A binder for this site on the HNH endonuclease from Yersiniaceae faces a problem of mixed chemistry. Aromatic and aliphatic side chains, spread over loops and short helices, lie beside charged groups, so covering the nonpolar surface risks depriving polar neighbors of water. The candidate here was a nanobody.

Target sequence: MQETLKNTYPPTVQIGFSELDVVKTTANGWRFSLTFKRALWEASGKKCCYCGDVINTHKTMHVDHFIPRRAGGTHVLANLVSACSRCNMLKGDREPEYLRYALAMAESPIAGIITTSQAIELNKAGVNLPIVLGAFHYEKRYL

Starting nanobody: DVQLVESGGGLVQPGGSLRLSCAASESLLRFSYMAWYRQGPGEQRELVAVIMFWGATIYADSVKGRFTISRDNAKNMVYLLMSNLRPEDTAVYYCNRGVSGPWGQGTQVTVSS

Modelled complex:
Amino acid sequence: MQETLKNTYPPTVQIGFSELDVVKTTANGWRFSLTFKRALWEASGKKCCYCGDVINTHKTMHVDHFIPRRAGGTHVLANLVSACSRCNMLKGDREPEYLRYALAMAESPIAGIITTSQAIELNKAGVNLPIVLGAFHYEKRYL
Amino acid sequence: DVQLVESGGGLVQPGGSLRLSCAASESLLRFSYMAWYRQGPGEQRELVAVIMFWGATIYADSVKGRFTISRDNAKNMVYLLMSNLRPEDTAVYYCNRGVSGPWGQGTQVTVSS
């Protein structure tokens, strides 16, 4: 039987924004509208979708492309999530799994000795590293 | 490392349908998203359809309304139902959990009269 999963995150699908209303064109490219950022921030429970930390205002919240633009991600609502400044900086334009390692590395005794990319490659090669890969906030509601 | 095996490709006439399957060696719940990509002759690989960890789906404009991605978490299977196929859908189709390899062999879809 086909498993049916409820769309419990990200909340952007539930807030009713048109994709045309999400971004505004600027002289330097584009930006997310403040109206959209406020709606996403409130719908997310005012928390980072990755680490779950409280984000005090929609103005400091980052709108993250869950699938990064370089991987084909777009401004479609289903691809836009709340992120705190730390998670946004650590993830950059990389995949969410990269961020999982970056967060684990930051809390590990090997922080600064090897890079996050090196840690990922070592794990693929079967090397046990002193890191703890945690669940993202959005995963905890599903698990 | 996760093994992903694509199947279900073939030769179909324009307007036809196919269902592609992707068998994963591990639980799909370990992945932030699963996606189908395709690569036509002489082209770069492009994202076709995505199913997110939480079940939301995203489609490339060129396939929206014609393709449906789905999954069966109990069987570790991801599917791509392709309807109303066109010659420009001819490509090797791959499933993956992002753009960082490794890539499987893929499954060939050829739409030709």

All structures and effects on binding described here were computed, and none was measured. Residues are numbered sequentially along each chain, without an antibody numbering scheme. Every replacement was made in the nanobody, and each mutant was compared with its parent, the best design up to that point.

## Mutant 1: W54F and A56H

In CDR2, Trp54 lay against the target's Tyr9, Pro10, Phe66, Val81 and Tyr138 and hydrogen-bonded to the Tyr9 backbone, while Ala56 grazed Asn7 and Ala78. With W54F and A56H, the mutant came out far behind in the prediction. Phe54 reached the target's Tyr142 but lost Val81 and the hydrogen bond, and His56 rested on Ala78. The nanobody's Arg97 also neared the like-charged Lys124 of the target. Losing the indole was a plausible cost, though the replacements were not separated.

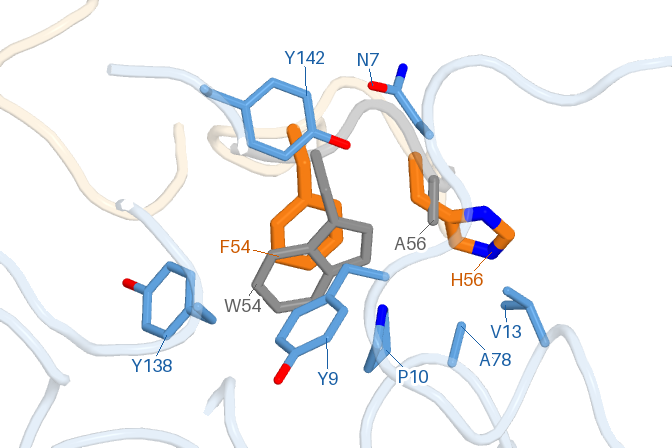
W54F and A56H near the target's Tyr9, Pro10, Ala78 and Tyr138, with old side chains gray, new ones orange and target residues blue. Each close-up shows one of several predicted models, with close polar atoms joined by dashes; some don't hold up in repeat predictions, and the text doesn't count them.

## Mutant 2: W54V

W54V alone exchanged the same broad, hydrogen-bonding ring for a small branched group. It was predicted to be very harmful. The pose shifted, leaving Val54 against the target's Tyr138, Glu139 and Tyr142, and the nanobody's Ser32 traded its hydrogen bond to Tyr138 for one to Glu97. Valine was probably too small to span the surface that tryptophan had covered.

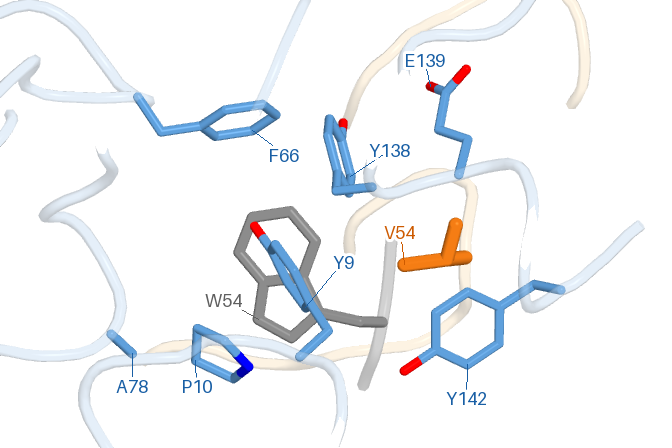
W54V with the target's Tyr9, Pro10, Phe66 and Tyr138.

## Mutant 3: S32V

Ser32, in CDR1, sat against the target's Phe66 and Pro96 and hydrogen-bonded to Tyr138. S32V put the mutant far behind in the prediction, and no reliable pose emerged. Valine adds bulk and removes the hydroxyl, either of which could matter in a snug site.

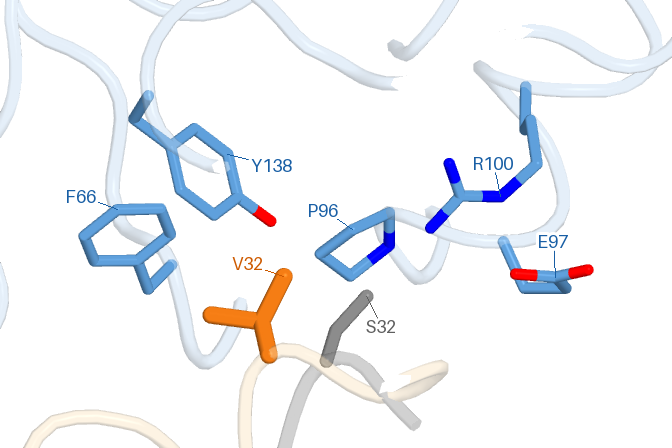
S32V with the target's Phe66, Pro96 and Tyr138.

## Mutant 4: L29E and Y33N

L29E and Y33N made CDR1 more polar. Leu29 had only brushed the target's Tyr142, whereas Tyr33 had touched Ile67 and Glu95, hydrogen-bonding to the latter. The pair was predicted to be strongly harmful, and the model found no dependable placement. Removing the ring from Ile67 may have contributed, as may the new charge.

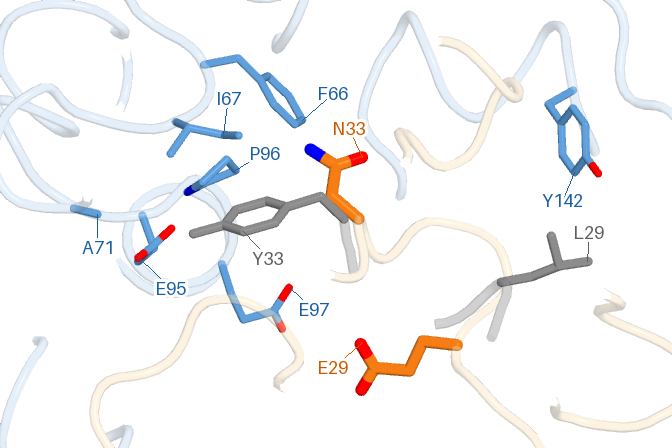
L29E and Y33N, laid onto the parent's pose, near the target's Ile67, Glu95 and Tyr142.

## Mutant 5: G55I

G55I added a side chain in CDR2 where glycine had made no lasting target contact. The mutant fell far behind in the prediction. Ile55 made no lasting contact either, so contacts did not explain the result. The loop may need a backbone conformation that glycine adopts more easily.

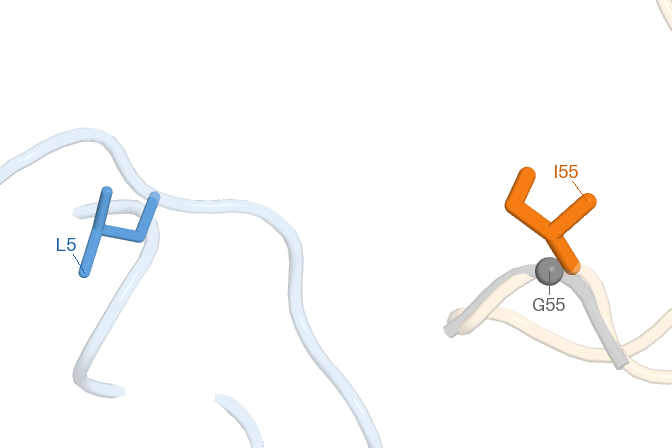
G55I with the target's Leu5.

## Mutant 6: L29I and S32M

L29I altered the branching of a residue that skimmed the target's Tyr142, and S32M lengthened the one beside Phe66, Pro96 and Tyr138. Together they were predicted to do great harm, and the pose became uncertain. Methionine may have crowded the serine site, although Ile29 could not be excluded as a cause.

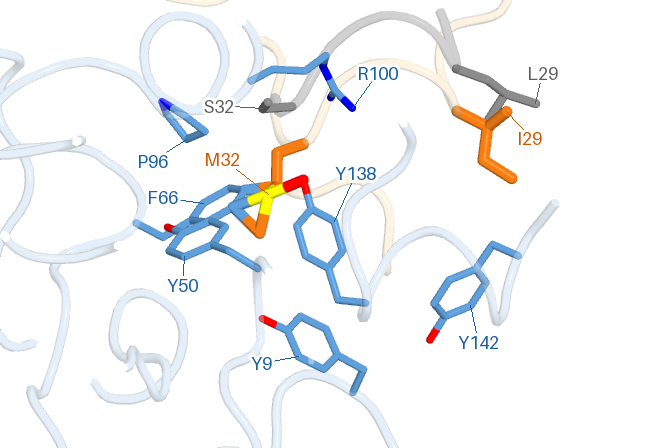
L29I and S32M with the target's Phe66, Pro96, Tyr138 and Tyr142.

## Mutant 7: Y33G and F53L

Y33G removed the ring beside the target's Ile67 and Glu95, and F53L replaced the one against Tyr138, Glu139 and Tyr142. This mutant came out behind in the prediction. It docked differently, with Gly33 forming a backbone-to-backbone hydrogen bond to the target's Ala78. Leu53 met Phe66, Val81 and Tyr138, and its backbone hydrogen-bonded to Tyr142. The new arrangement apparently did not repay the loss of both rings.

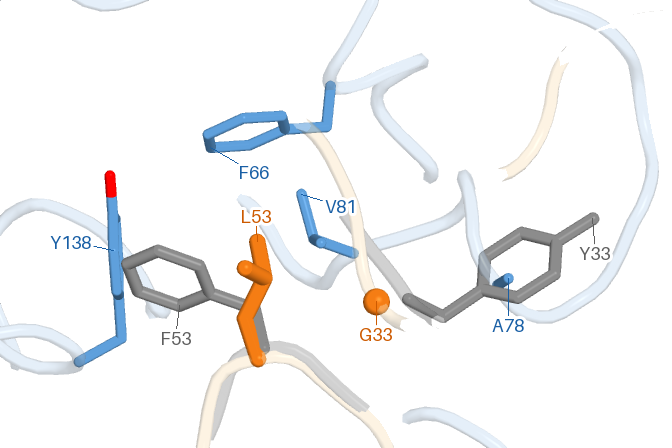
Y33G and F53L near the target's Phe66, Ala78, Val81 and Tyr138, with the parent laid onto the new pose.

## Mutant 8: G98R

Gly98, in CDR3, lay at the fringe of the target's Glu95. G98R introduced a long cation there and was predicted to be severely harmful. No trustworthy pose remained. Arginine's bulk, or the loss of glycine's flexibility, may have outweighed any attraction to the acid.

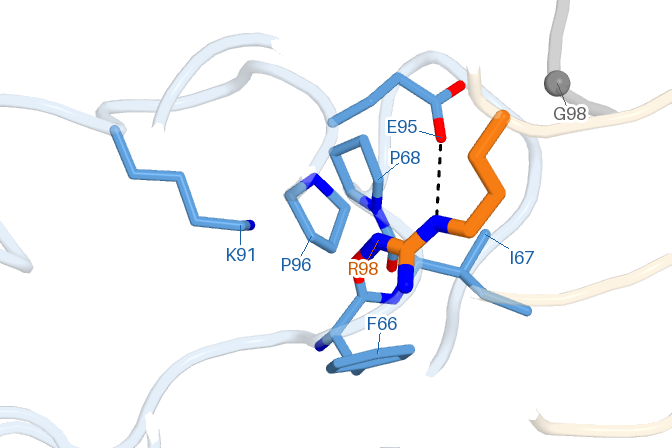
G98R with the target's Lys91, Glu95 and Pro96.

## Mutant 9: S32T

S32T added only a methyl group to the serine that touched the target's Phe66 and Pro96 and bonded to Tyr138. In the prediction, the mutant trailed its parent by a wide margin. Thr32 kept the packing but lost the hydrogen bond. Having a hydroxyl was thus not enough, and branching probably kept it from aligning with its partner.

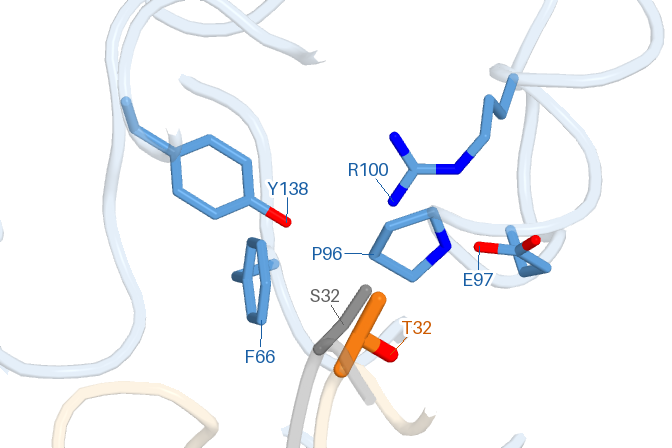
S32T with the target's Phe66, Pro96 and Tyr138.

## Mutant 10: L29F and Y33F

L29F placed a ring where leucine had grazed the target's Tyr142, and Y33F removed the hydroxyl from the residue touching Ile67 and bonded to Glu95. The combination came out far behind in the prediction. Phe29 found no stable contact, while Phe33 lay on the target's Phe66 and Ile67. The nanobody's Phe31 reached the target's Arg100, but Ser32 lost its bond to Tyr138, suggesting that CDR1 had been disturbed.

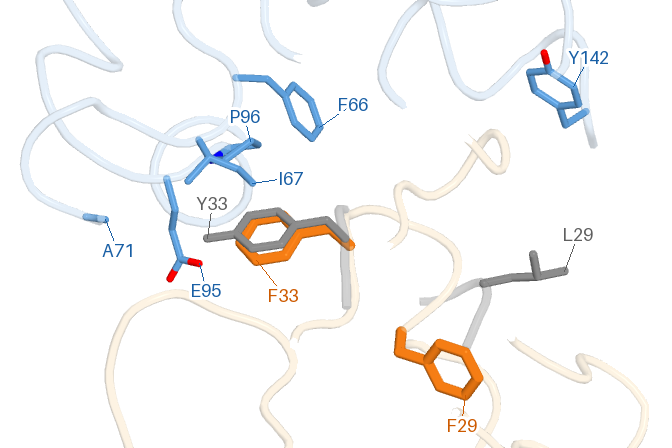
L29F and Y33F with the target's Phe66, Ile67, Glu95 and Tyr142.

## Mutant 11: Y33F

Y33F by itself kept the ring beside the target's Ile67 while removing the hydrogen-bond donor to Glu95. It was predicted to be helpful, and this mutant became the parent. Phe33 stayed on Ile67, the nanobody's Val99 gained contact with Glu95, and Ile58 drew away from Ala78 and Asn79. The hydrogen bond may have been worth less than the cost of taking its partners out of water. The comparison also implicated L29F in the preceding loss.

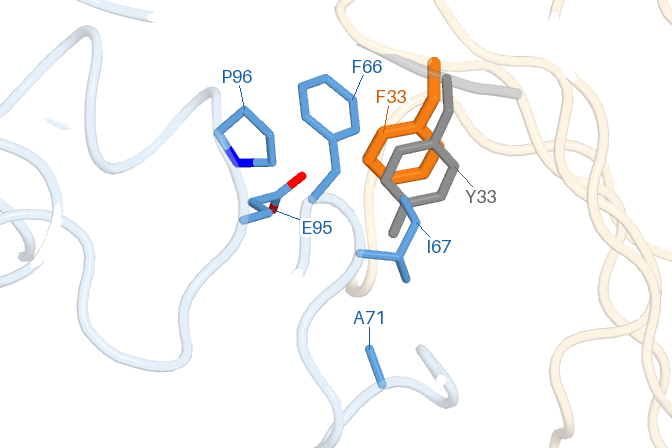
Y33F with the target's Phe66, Ile67 and Glu95.

## Mutant 12: S32N and A56M

S32N offered an amide in place of the hydroxyl bonded to the target's Tyr138, and A56M extended a residue just touching Ala78. The mutant landed far behind its new parent in the prediction, without a convincing pose. This agreed with a tight size limit at position 32, though Met56 may have shared the blame.

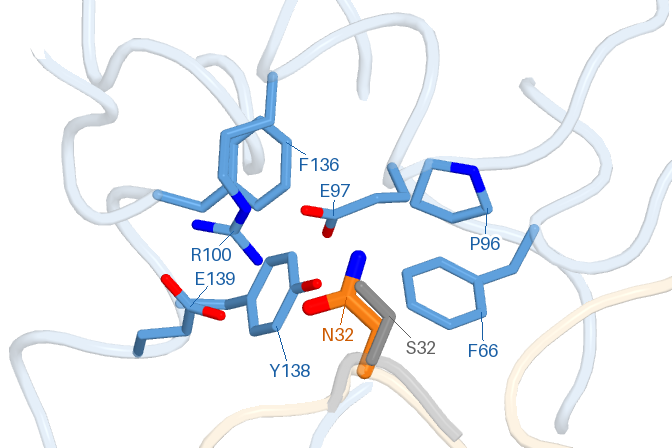
S32N, laid onto the parent's pose, near the target's Phe66, Pro96 and Tyr138.

## Mutant 13: G55L and R97F

G55L enlarged the glycine that had no regular target partner, and R97F removed a CDR3 charge lightly touching the target's Glu95. The predicted effect was very harmful, and the docking was unresolved. A glycine requirement at position 55 would fit both mutants made there, but the effect of Phe97 was not isolated.

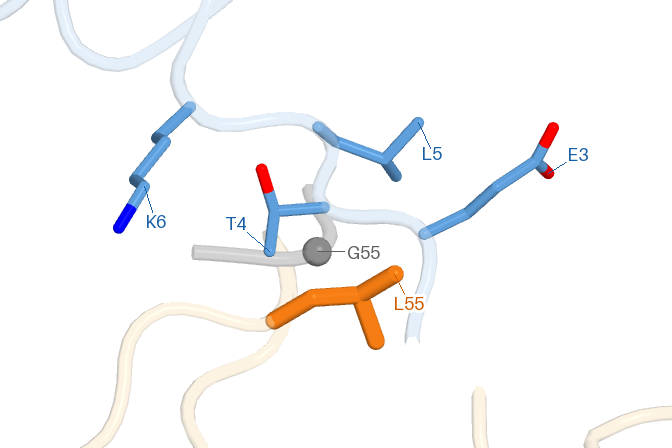
G55L with the target's Thr4, Leu5 and Lys6.

## Mutant 14: V50K and I58M

In CDR2, Val50 rested on the target's Ile67, and Ile58 on Val76. V50K with I58M was predicted to be highly harmful, leaving no credible pose. Burying a lysine charge against Ile67 would be costly, though this mutant alone could not distinguish the replacements.

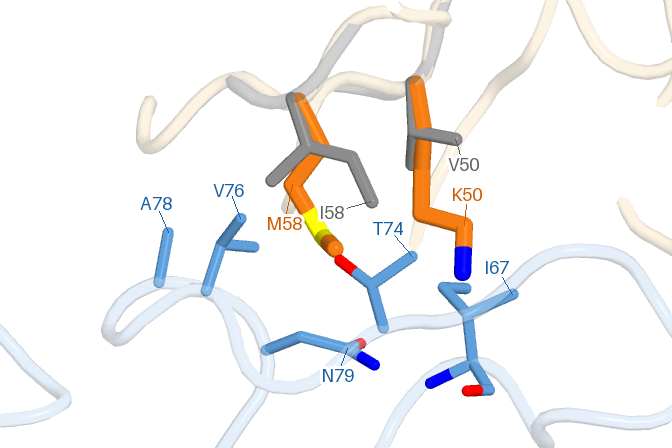
V50K and I58M, laid onto the parent's pose, near the target's Ile67, Val76 and Asn79.

## Mutant 15: V50A and I58M

V50A shortened the side chain on the target's Ile67, while I58M again straightened the one on Val76. This pair came out ahead in the prediction and joined Y33F in the parent. Ala50 only grazed Ile67, but Met58 stretched across Ile67, Gly73, Val76 and Asn79. Alanine may have made room for the flexible methionine, though neither could be credited alone. Since both this mutant and the last carried Met58, lysine was the likely cause of the earlier loss.

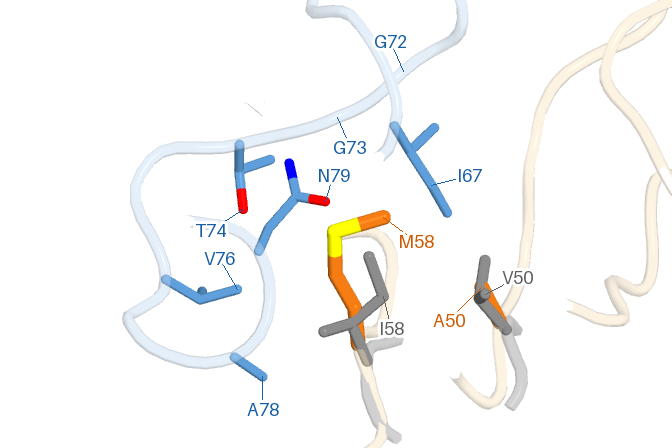
V50A and I58M with the target's Ile67, Gly73, Val76 and Asn79.

## Mutant 16: S100V

The nanobody's Ser100, in CDR3, made glancing contact with the target's Glu95. S100V was predicted to be harmful. Val100 merely skirted Glu95 and Lys124, charged neighbors that probably offered little to a nonpolar group. New contacts appeared, including a hydrogen bond from the nanobody's Tyr37 to the target's Ala71 backbone, but Met58 lost Ile67 and Val99 lost Glu95.

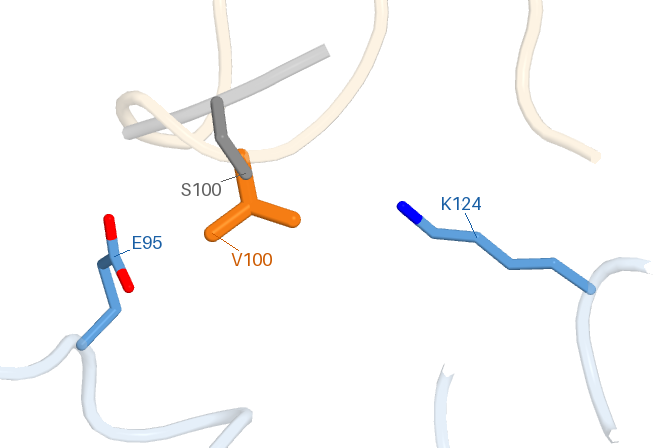
S100V with the target's Glu95 and Lys124.

## What the predictions favor

The best design was mutant 15, carrying Y33F, V50A and I58M. It came out far ahead of the starting nanobody in the prediction, with a confidently modelled interface.

Final nanobody: DVQLVESGGGLVQPGGSLRLSCAASESLLRFSFMAWYRQGPGEQRELVAAIMFWGATMYADSVKGRFTISRDNAKNMVYLLMSNLRPEDTAVYYCNRGVSGPWGQGTQVTVSS

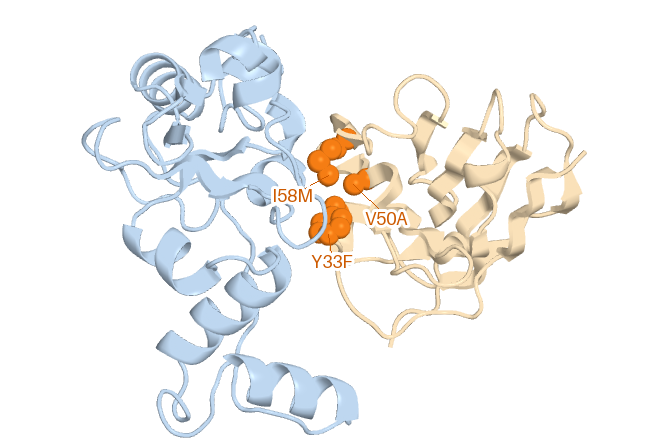
The final complex, with the target pale blue, the nanobody pale orange and side chains that differ from the start as orange spheres.

The predictions favored nonpolar cover for the target's Phe66 and Ile67, supplied by the nanobody's Phe33, Met52 and Met58, with a small Ala50 alongside. They favored tryptophan at position 54, spanning the target's Tyr9, Pro10, Phe66, Val81 and Tyr138, even though its backbone hydrogen bond was absent from the final model. Phe53 covered the target's Tyr138, Glu139 and Tyr142, but was never tested alone. The key polar contact appeared to be the bond from a small, unbranched Ser32 to the target's Tyr138, whereas the bond from position 33 to Glu95 was dispensable.

On the nanobody, the predictions argued against larger residues at position 32, replacing Gly55 or Gly98, a ring at 29, lysine at 50 and valine at 100.